Q: What is the target?

A: A PB1 domain-containing protein from the grass family, Poaceae, possibly just one domain of it. The binder, a nanobody, meets a site made of strands, loops and helices.

Q: Here is the target sequence: MADGAIVVAICQYGGEFTSGPSGNLIYRGGEAHAVDVTHDSSLESFKDELSKVFHVDVTDMSLKYFLPNNMKTLITISCDRDLQRMVGFTANAAHVDVFLISRQENRYILFYLFFCV

And the starting nanobody, numbered sequentially: EVQLLESGGGLVQPGGSLRLSCAASGRTFSNYAMGWFRQAPGKGREFVATILWDGSSTYYGDSVKGRFTISRDNSKNTAYLQMNSLRAEDTAVYYCAAGLGVGSGSPRPAEYDYWGQGTQVTVSS

Predicted starting complex, target first:
């Protein structure tokens, strides 16, 4: 069982992505904060810490990271298992960049449309 | 950030066709994979189709493969779903979605960061 691995997540928020000619995603601007992540970290606790350091509610934000050596694909962290996979993929790296993406779900609109609820 | 608005839904007979449109507001549309999902009453969202940011790859749910075609026009910030050979089981609210960095067809709604309000498609005699 993997144990004891600590990965420094360089969490980034408030910037924007652009695409290069080859399709590589490039993040510009924003702010960054370092947060430790282990195999024992829960997504809930990770988001709670992110909310504190960025001074915004991260609960409904999307969290994404690049696979090592793949700047075209972002992997979404949507559950504890996804977070554990990130730690496993990056256990030998010095850090991993995690991007916080503001989400616009239509939950409010869906709730309103389903207000026959 | 991106706001999405679907249009083109309506009532159609079995065997008929509809074309859905998803208009995006925002200057970064060309960075996003665009997807369509649908939801029938009492069911979860079902994956319908995805097209990658540059239009190079498309992916389809098994129930629509061969009948539906997803496309995009980045100059108009719009994605389209051409639905042919419609069946009663295609009746649903259809949602457009946008996701950063989606590299393959993913059926998980969590991969998509922005969602439209939905447009109703009803296939009925």
């Amino acid at each position: 069982m993997a144990d004891g691995a600590i990965v420094v997540a360089i969490c980034q928020y408030g910037g924007e992505f652009t695409s290069g000619p080859s399709g590589n995603l490039i993040y510009r601007g924003g702010e960054a904060h370092a947060v430790d992540v282990t195999h024992d970290s829960s997504l809930e606790s990770f988001k709670d810490e992110l909310s504190k350091v960025f001074h915004v509610d991260v609960t409904d934000m999307s969290l994404k990271y690049f696979l090592p050596n793949n700047m075209k694909t972002l992997i979404t962290i949507s559950c504890d298992r996804d977070l554990q996979r990130m730690v496993g993929f990056t256990a030998n790296a010095a850090h991993v960049d995690v991007f916080l993406i503001s989400r616009q779900e239509n939950r409010y609109i869906l709730f309103y449309l389903f207000f026959c609820v | 950030e991106v706001q999405l608005l679907e249009s083109g839904g309506g009532l159609v007979q079995p065997g008929g066709s509809l074309r859905l449109s998803c208009a995006a507001s925002g200057r970064t549309f060309s960075n996003y994979a665009m997807g369509w999902f649908r939801q029938a009453p009492g069911k979860g969202r079902e994956f319908v189709a995805t097209i990658l940011w540059d239009g190079s790859s498309t992916y389809y749910g098994d129930s629509v493969k061969g009948r539906f075609t997803i496309s995009r026009d980045n100059s108009k910030n719009t994605a389209y779903l051409q639905m042919n050979s419609l069946r009663a089981e295609d009746t649903a609210v259809y949602y457009c979605a946008a996701g950063l960095g989606v590299g393959s067809g993913s059926p998980r709604p969590a991969e998509y960061d922005y969602w439209g309000q939905g447009t109703q498609v009803t296939v009925s005699s």

How do they meet?

A: Mainly through the nanobody's CDR3 loop, which touches target residues including F17, K64, L74 and D82. All structures and outcomes here are computed, so experiments might disagree. Each variant is compared with the incumbent, the best design so far, and its mutations are kept only if it wins.

Q: Is R108I/A110L, in CDR3, predicted to outperform the incumbent?

A: No, it underperforms. Binder R108 hydrogen-bonds to target S78 and forms a salt bridge with D82, while binder A110 only grazes the target. Isoleucine can make neither bond, a plausible cost, but the variant's placement is uncertain and leucine may contribute.

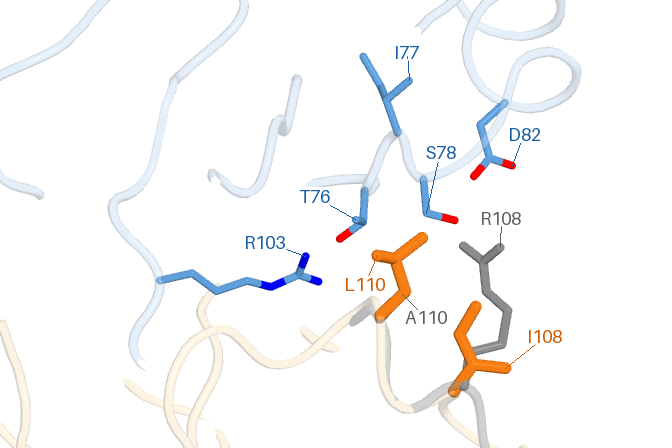
R108I/A110L overlaid on the earlier pose near target S78 and D82, with old side chains gray, new ones orange and target residues blue. In every panel, a dashed line is a polar contact in that particular model; some don't hold up in repeat predictions, and the text doesn't count them.

Q: Up, down or flat: how does R108N affect predicted binding?

A: Sharply down, with no reliable pose. Asparagine is polar but short and neutral, so it cannot replace the salt bridge to target D82.

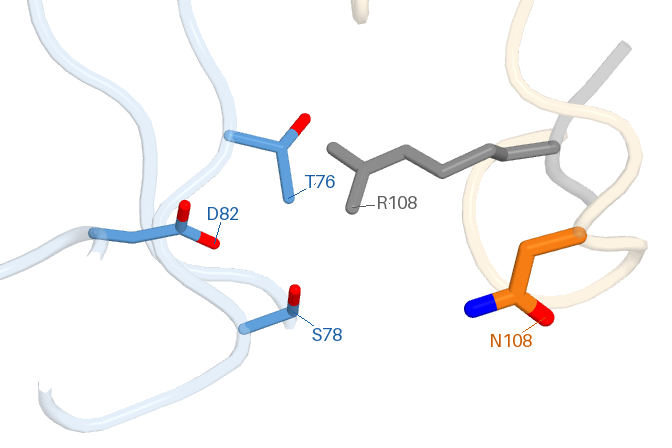
R108N beside target T76, S78 and D82.

Q: How would you describe the predicted impact of G101A/Y114W, in CDR3?

A: Strongly negative, most likely. Binder G101 makes a backbone-to-backbone hydrogen bond with target L74, and binder Y114 bonds to the backbone of target S102. Both mutations add bulk, but with the pose unresolved, neither can be singled out.

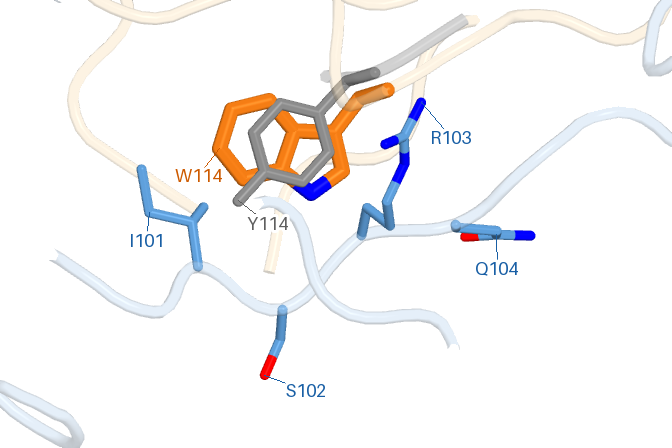
Y114W near target S102 and R103.

Q: What consequence does Y112N/Y114S have for modelled binding?

A: It becomes much weaker, and no dependable pose emerges. Binder Y112 has no steady target contact, whereas Y114 has its bond to target S102. Removing both CDR3 rings may deprive the loop of support.

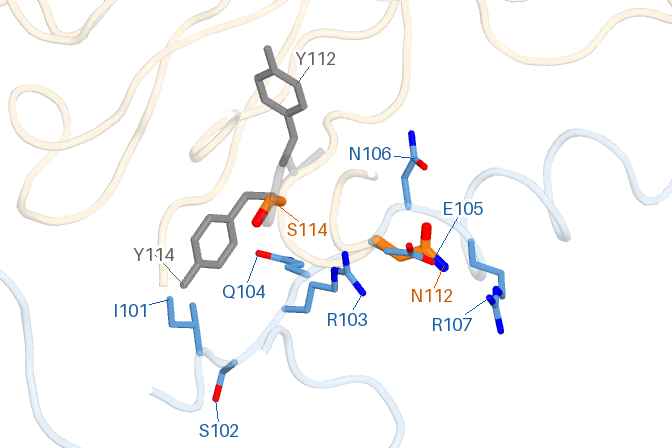
Y112N/Y114S overlaid on the earlier pose near target S102, R103 and Q104.

Q: Is R27K/L100H expected to beat the incumbent?

A: No, it falls behind. Binder R27, in CDR1, forms a salt bridge with target E16. Binder L100, in CDR3, rests against target F17, and its backbone bonds to K64. Lysine keeps the charge, while polar histidine may suit F17 less well, though the uncertain pose leaves either mutation suspect.

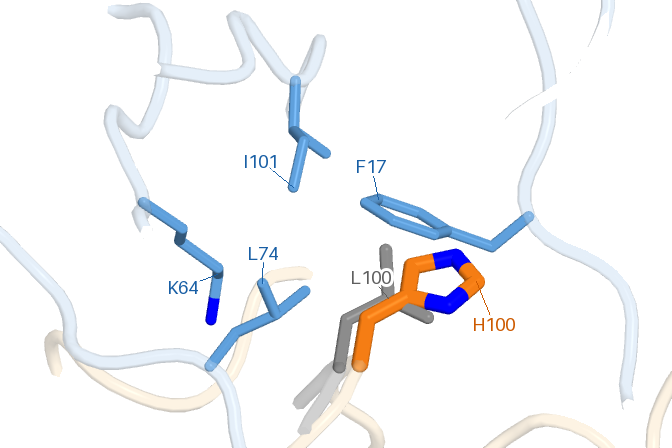
L100H among target F17, K64, L74 and I101.

Q: Up, down or flat for G101R in the predictions?

A: Far down, without a trustworthy pose. Glycine's small size and flexibility probably let the binder's backbone approach target L74, which would also fit the earlier result with alanine.

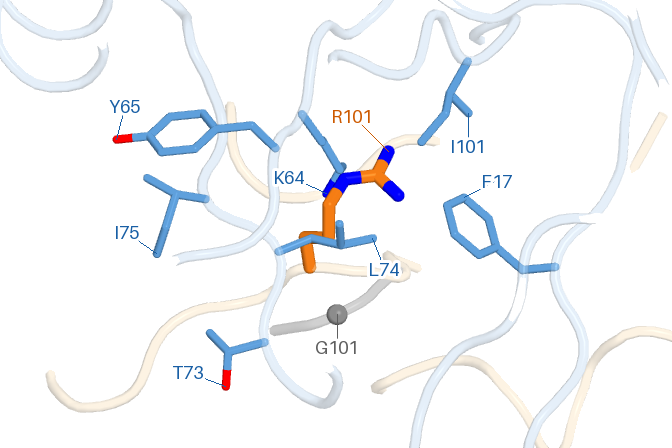
G101R overlaid on the earlier pose near target T73, L74 and I75.

Q: What is the expected impact of L100Q/Y114H?

A: Negative, most likely. Glutamine puts a polar amide where leucine meets target F17, and histidine shortens the residue that bonds to target S102. The new contacts are unclear, so either could matter.

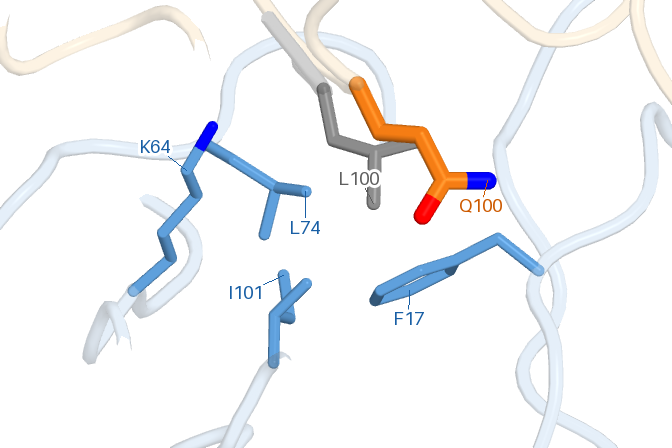
L100Q near target F17, K64 and I101.

Q: What does L100F/A110S do to predicted binding?

A: It weakens it, leaving the pose in doubt. Phenylalanine stays hydrophobic, so leucine's shape may matter beside target F17. However, serine also adds a hydroxyl where alanine skims target T76, S78 and R103.

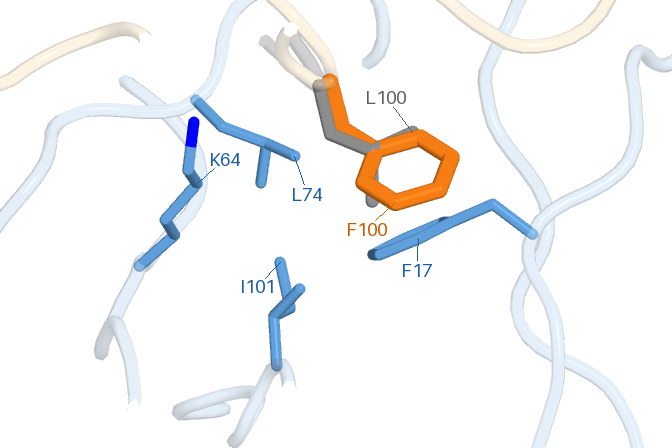
L100F beside target F17, L74 and I101.

Q: Does N31H, in CDR1, outperform the incumbent in the model?

A: No, it does worse. Binder N31 hydrogen-bonds to target S19 and the backbone of F17, and leans on T18. A rigid, polar ring may fit this spot poorly, though no firm pose shows how.

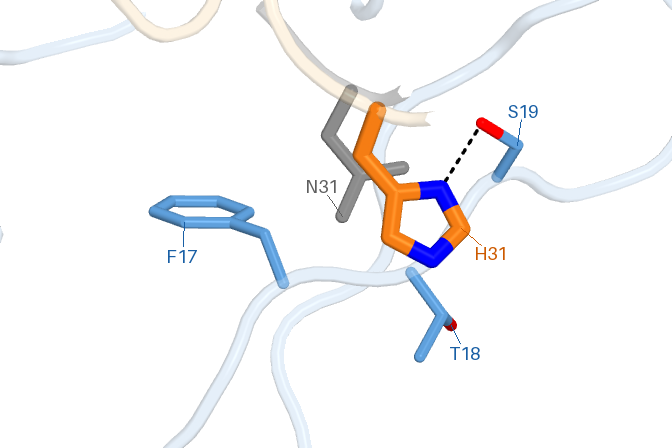
N31H beside target F17, T18 and S19.

Q: Is predicted binding up, down or flat with R108S?

A: Down, again with uncertain placement. Serine, like isoleucine and asparagine, lacks the reach and positive charge that presumably suit target D82.

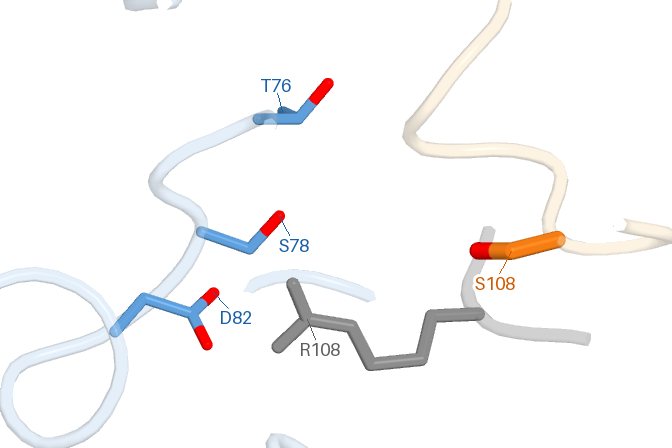
R108S near target S78 and D82.

Q: How would you describe the modelled effect of N31I?

A: Positive, most likely, making this the incumbent. Isoleucine gives up asparagine's hydrogen bonds and lies against target F17. Hydrophobic contact with that ring seems worth more than polar bonds that water could also supply.

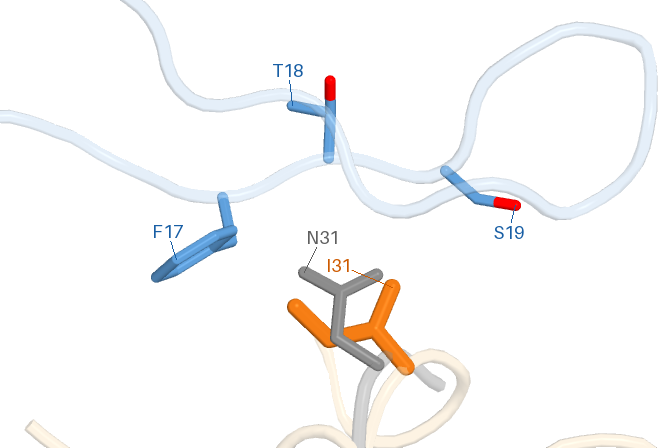
N31I next to target F17, T18 and S19.

Q: What consequence is predicted for A110D/E111Q, in CDR3?

A: Binding becomes stronger, and both mutations join N31I. Binder D110 gains a hydrogen bond to target S78, despite sitting near the negative D82. Binder Q111 keeps glutamate's backbone bond to target K64 but loses its bond to T76, and binder L100 loses its own bond to K64. The S78 bond may help, as may removing glutamate's charge as aspartate arrives, but their shares are unknown.

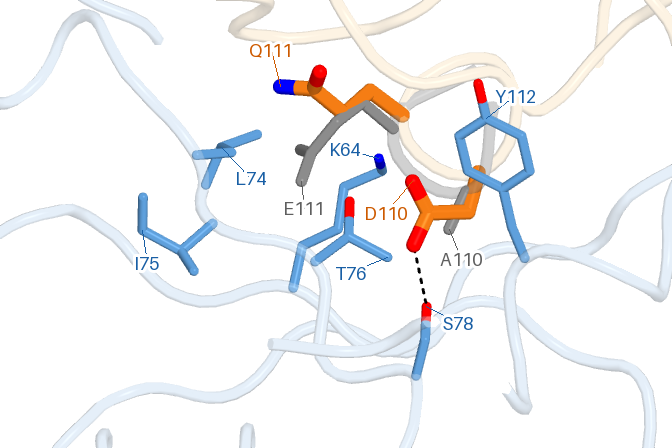
A110D/E111Q near target K64, T76 and S78.

Q: Is D113V, in CDR3, predicted to surpass this incumbent?

A: No, it falls far short and has no settled pose. Binder D113 hydrogen-bonds to target S62, forms a salt bridge with K64 and touches R103. Valine offers neither bond, probably leaving the lysine without its charged partner.

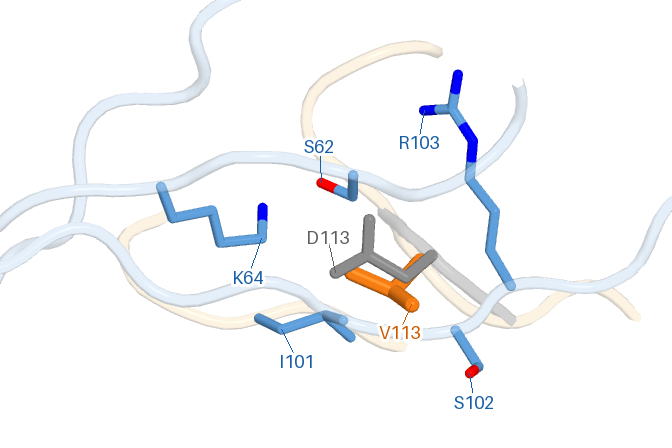
D113V overlaid on the earlier pose near target S62, K64 and R103.

Q: Up, down or flat: where does Q111Y/Y112Q take modelled binding?

A: Steeply down. Binder Q111 bonds to target K64 through its backbone, and binder Y112 has no lasting target contact, so lost side-chain bonds do not explain it. Moving the ring may distort the loop, but the pose is too uncertain to tell.

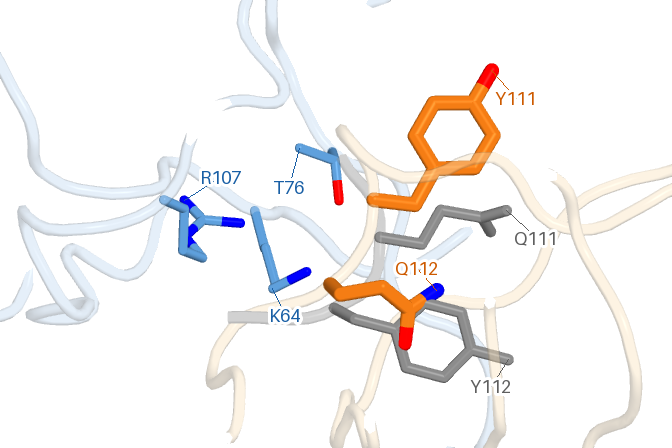
Q111Y/Y112Q overlaid on the earlier pose near target K64, T76 and R107.

Q: What impact is expected from D110Q?

A: Strongly negative, most likely. Glutamine still touches target S78 but loses the hydrogen bond. Relieving the charge repulsion with target D82 evidently does not compensate, which suggests that the shorter aspartate is better placed to bond.

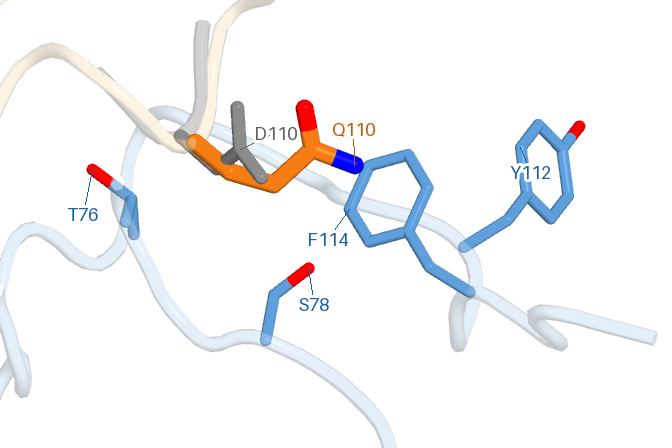
D110Q near target T76, S78 and Y112.

Q: What does Y114R mean for computed binding?

A: It becomes much weaker, with no credible pose. Tyrosine's bond to target S102 is at stake, and arginine brings positive charge near target R103. Since variants with tryptophan, serine and histidine here also fare worse, tyrosine's particular shape may matter.

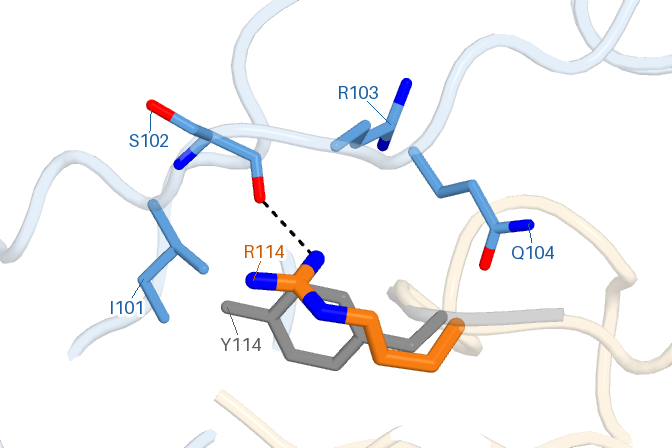
Y114R near target S102, R103 and Q104.

Q: Is W53L/D113E expected to outperform the incumbent?

A: Yes, and both mutations are kept. In CDR2, leucine gives up tryptophan's contact with target G23 and finds no steady replacement. Binder E113 retains the bonds to target S62 and K64, adds packing against S62 and I101, and pairs backbones with Q104.

Elsewhere, binder L100 regains its K64 bond and reaches target I101, and binder D110's backbone bonds to target R103. Binder R45 loses contact with target I109, and binder Y114 loses its S102 bond, so that bond appears dispensable. The longer acid may seat the loop better, though neither mutation appears alone.

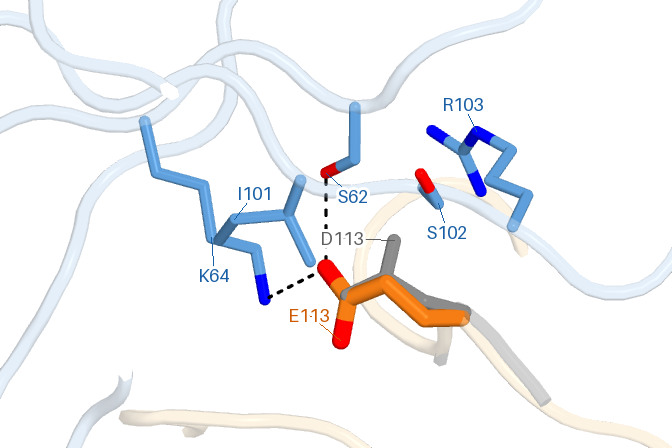
D113E among target S62, K64, I101 and R103.

Q: Up, down or flat for predicted binding with G99D/P109I, in CDR3?

A: Far down, despite new contacts. Binder D99 forms a salt bridge with target K64, which glycine only brushes. Binder I109 keeps proline's contact with target Y112 and adds target Y108, while binder R27, I31 and V102 also gain packing.

However, binder G101 loses its bond to target L74, and framework residues R45 and Y95 lose, respectively, a hydrogen bond and packing with target Y108. Replacing glycine and proline may reshape the loop at a cost the gains cannot repay.

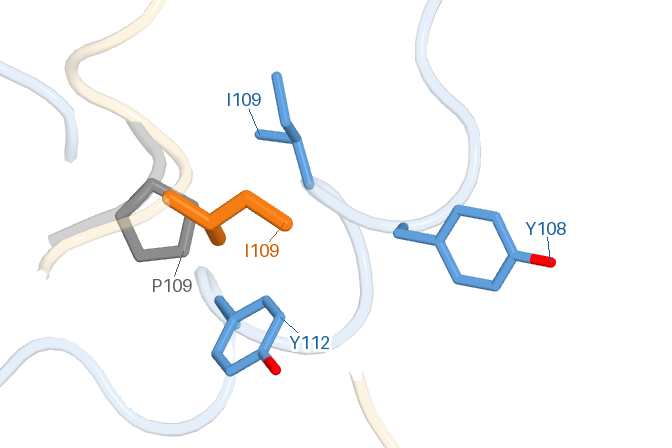
P109I beside target Y108, I109 and Y112.

Q: Which design comes out best overall?

A: The one carrying N31I/W53L/A110D/E111Q/D113E. It is predicted to bind far better than the starting nanobody, with a confidently modelled interface.

Its sequence is: EVQLLESGGGLVQPGGSLRLSCAASGRTFSIYAMGWFRQAPGKGREFVATILLDGSSTYYGDSVKGRFTISRDNSKNTAYLQMNSLRAEDTAVYYCAAGLGVGSGSPRPDQYEYWGQGTQVTVSS

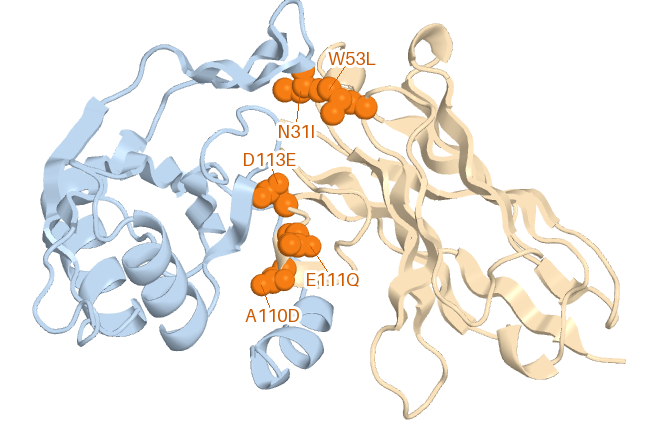
The final complex, with the target pale blue, the binder pale orange and side chains that differ from the start as orange spheres.

Q: What does this target want from a binder?

A: The predictions favor hydrophobic side chains against target F17: isoleucine at binder position 31 and leucine at 100. They favor precisely placed polar partners elsewhere: arginine at 108 for target D82, aspartate at 110 for target S78, and an acid at 113 for target K64 and S62. Binder G101 and Q111 add backbone bonds to target L74 and K64, while framework residues Q39, R45, Y95 and W115 rest against the helix carrying target Y108 and I109.

They disfavor removing the charges at binder positions 108, 110 and 113, enlarging G101 or replacing Y114. With less certainty, because the evidence comes from paired mutations, they also favor leaving binder G99, L100, P109 and Y112 alone. Extra contacts appear to help only when the loop keeps its fit.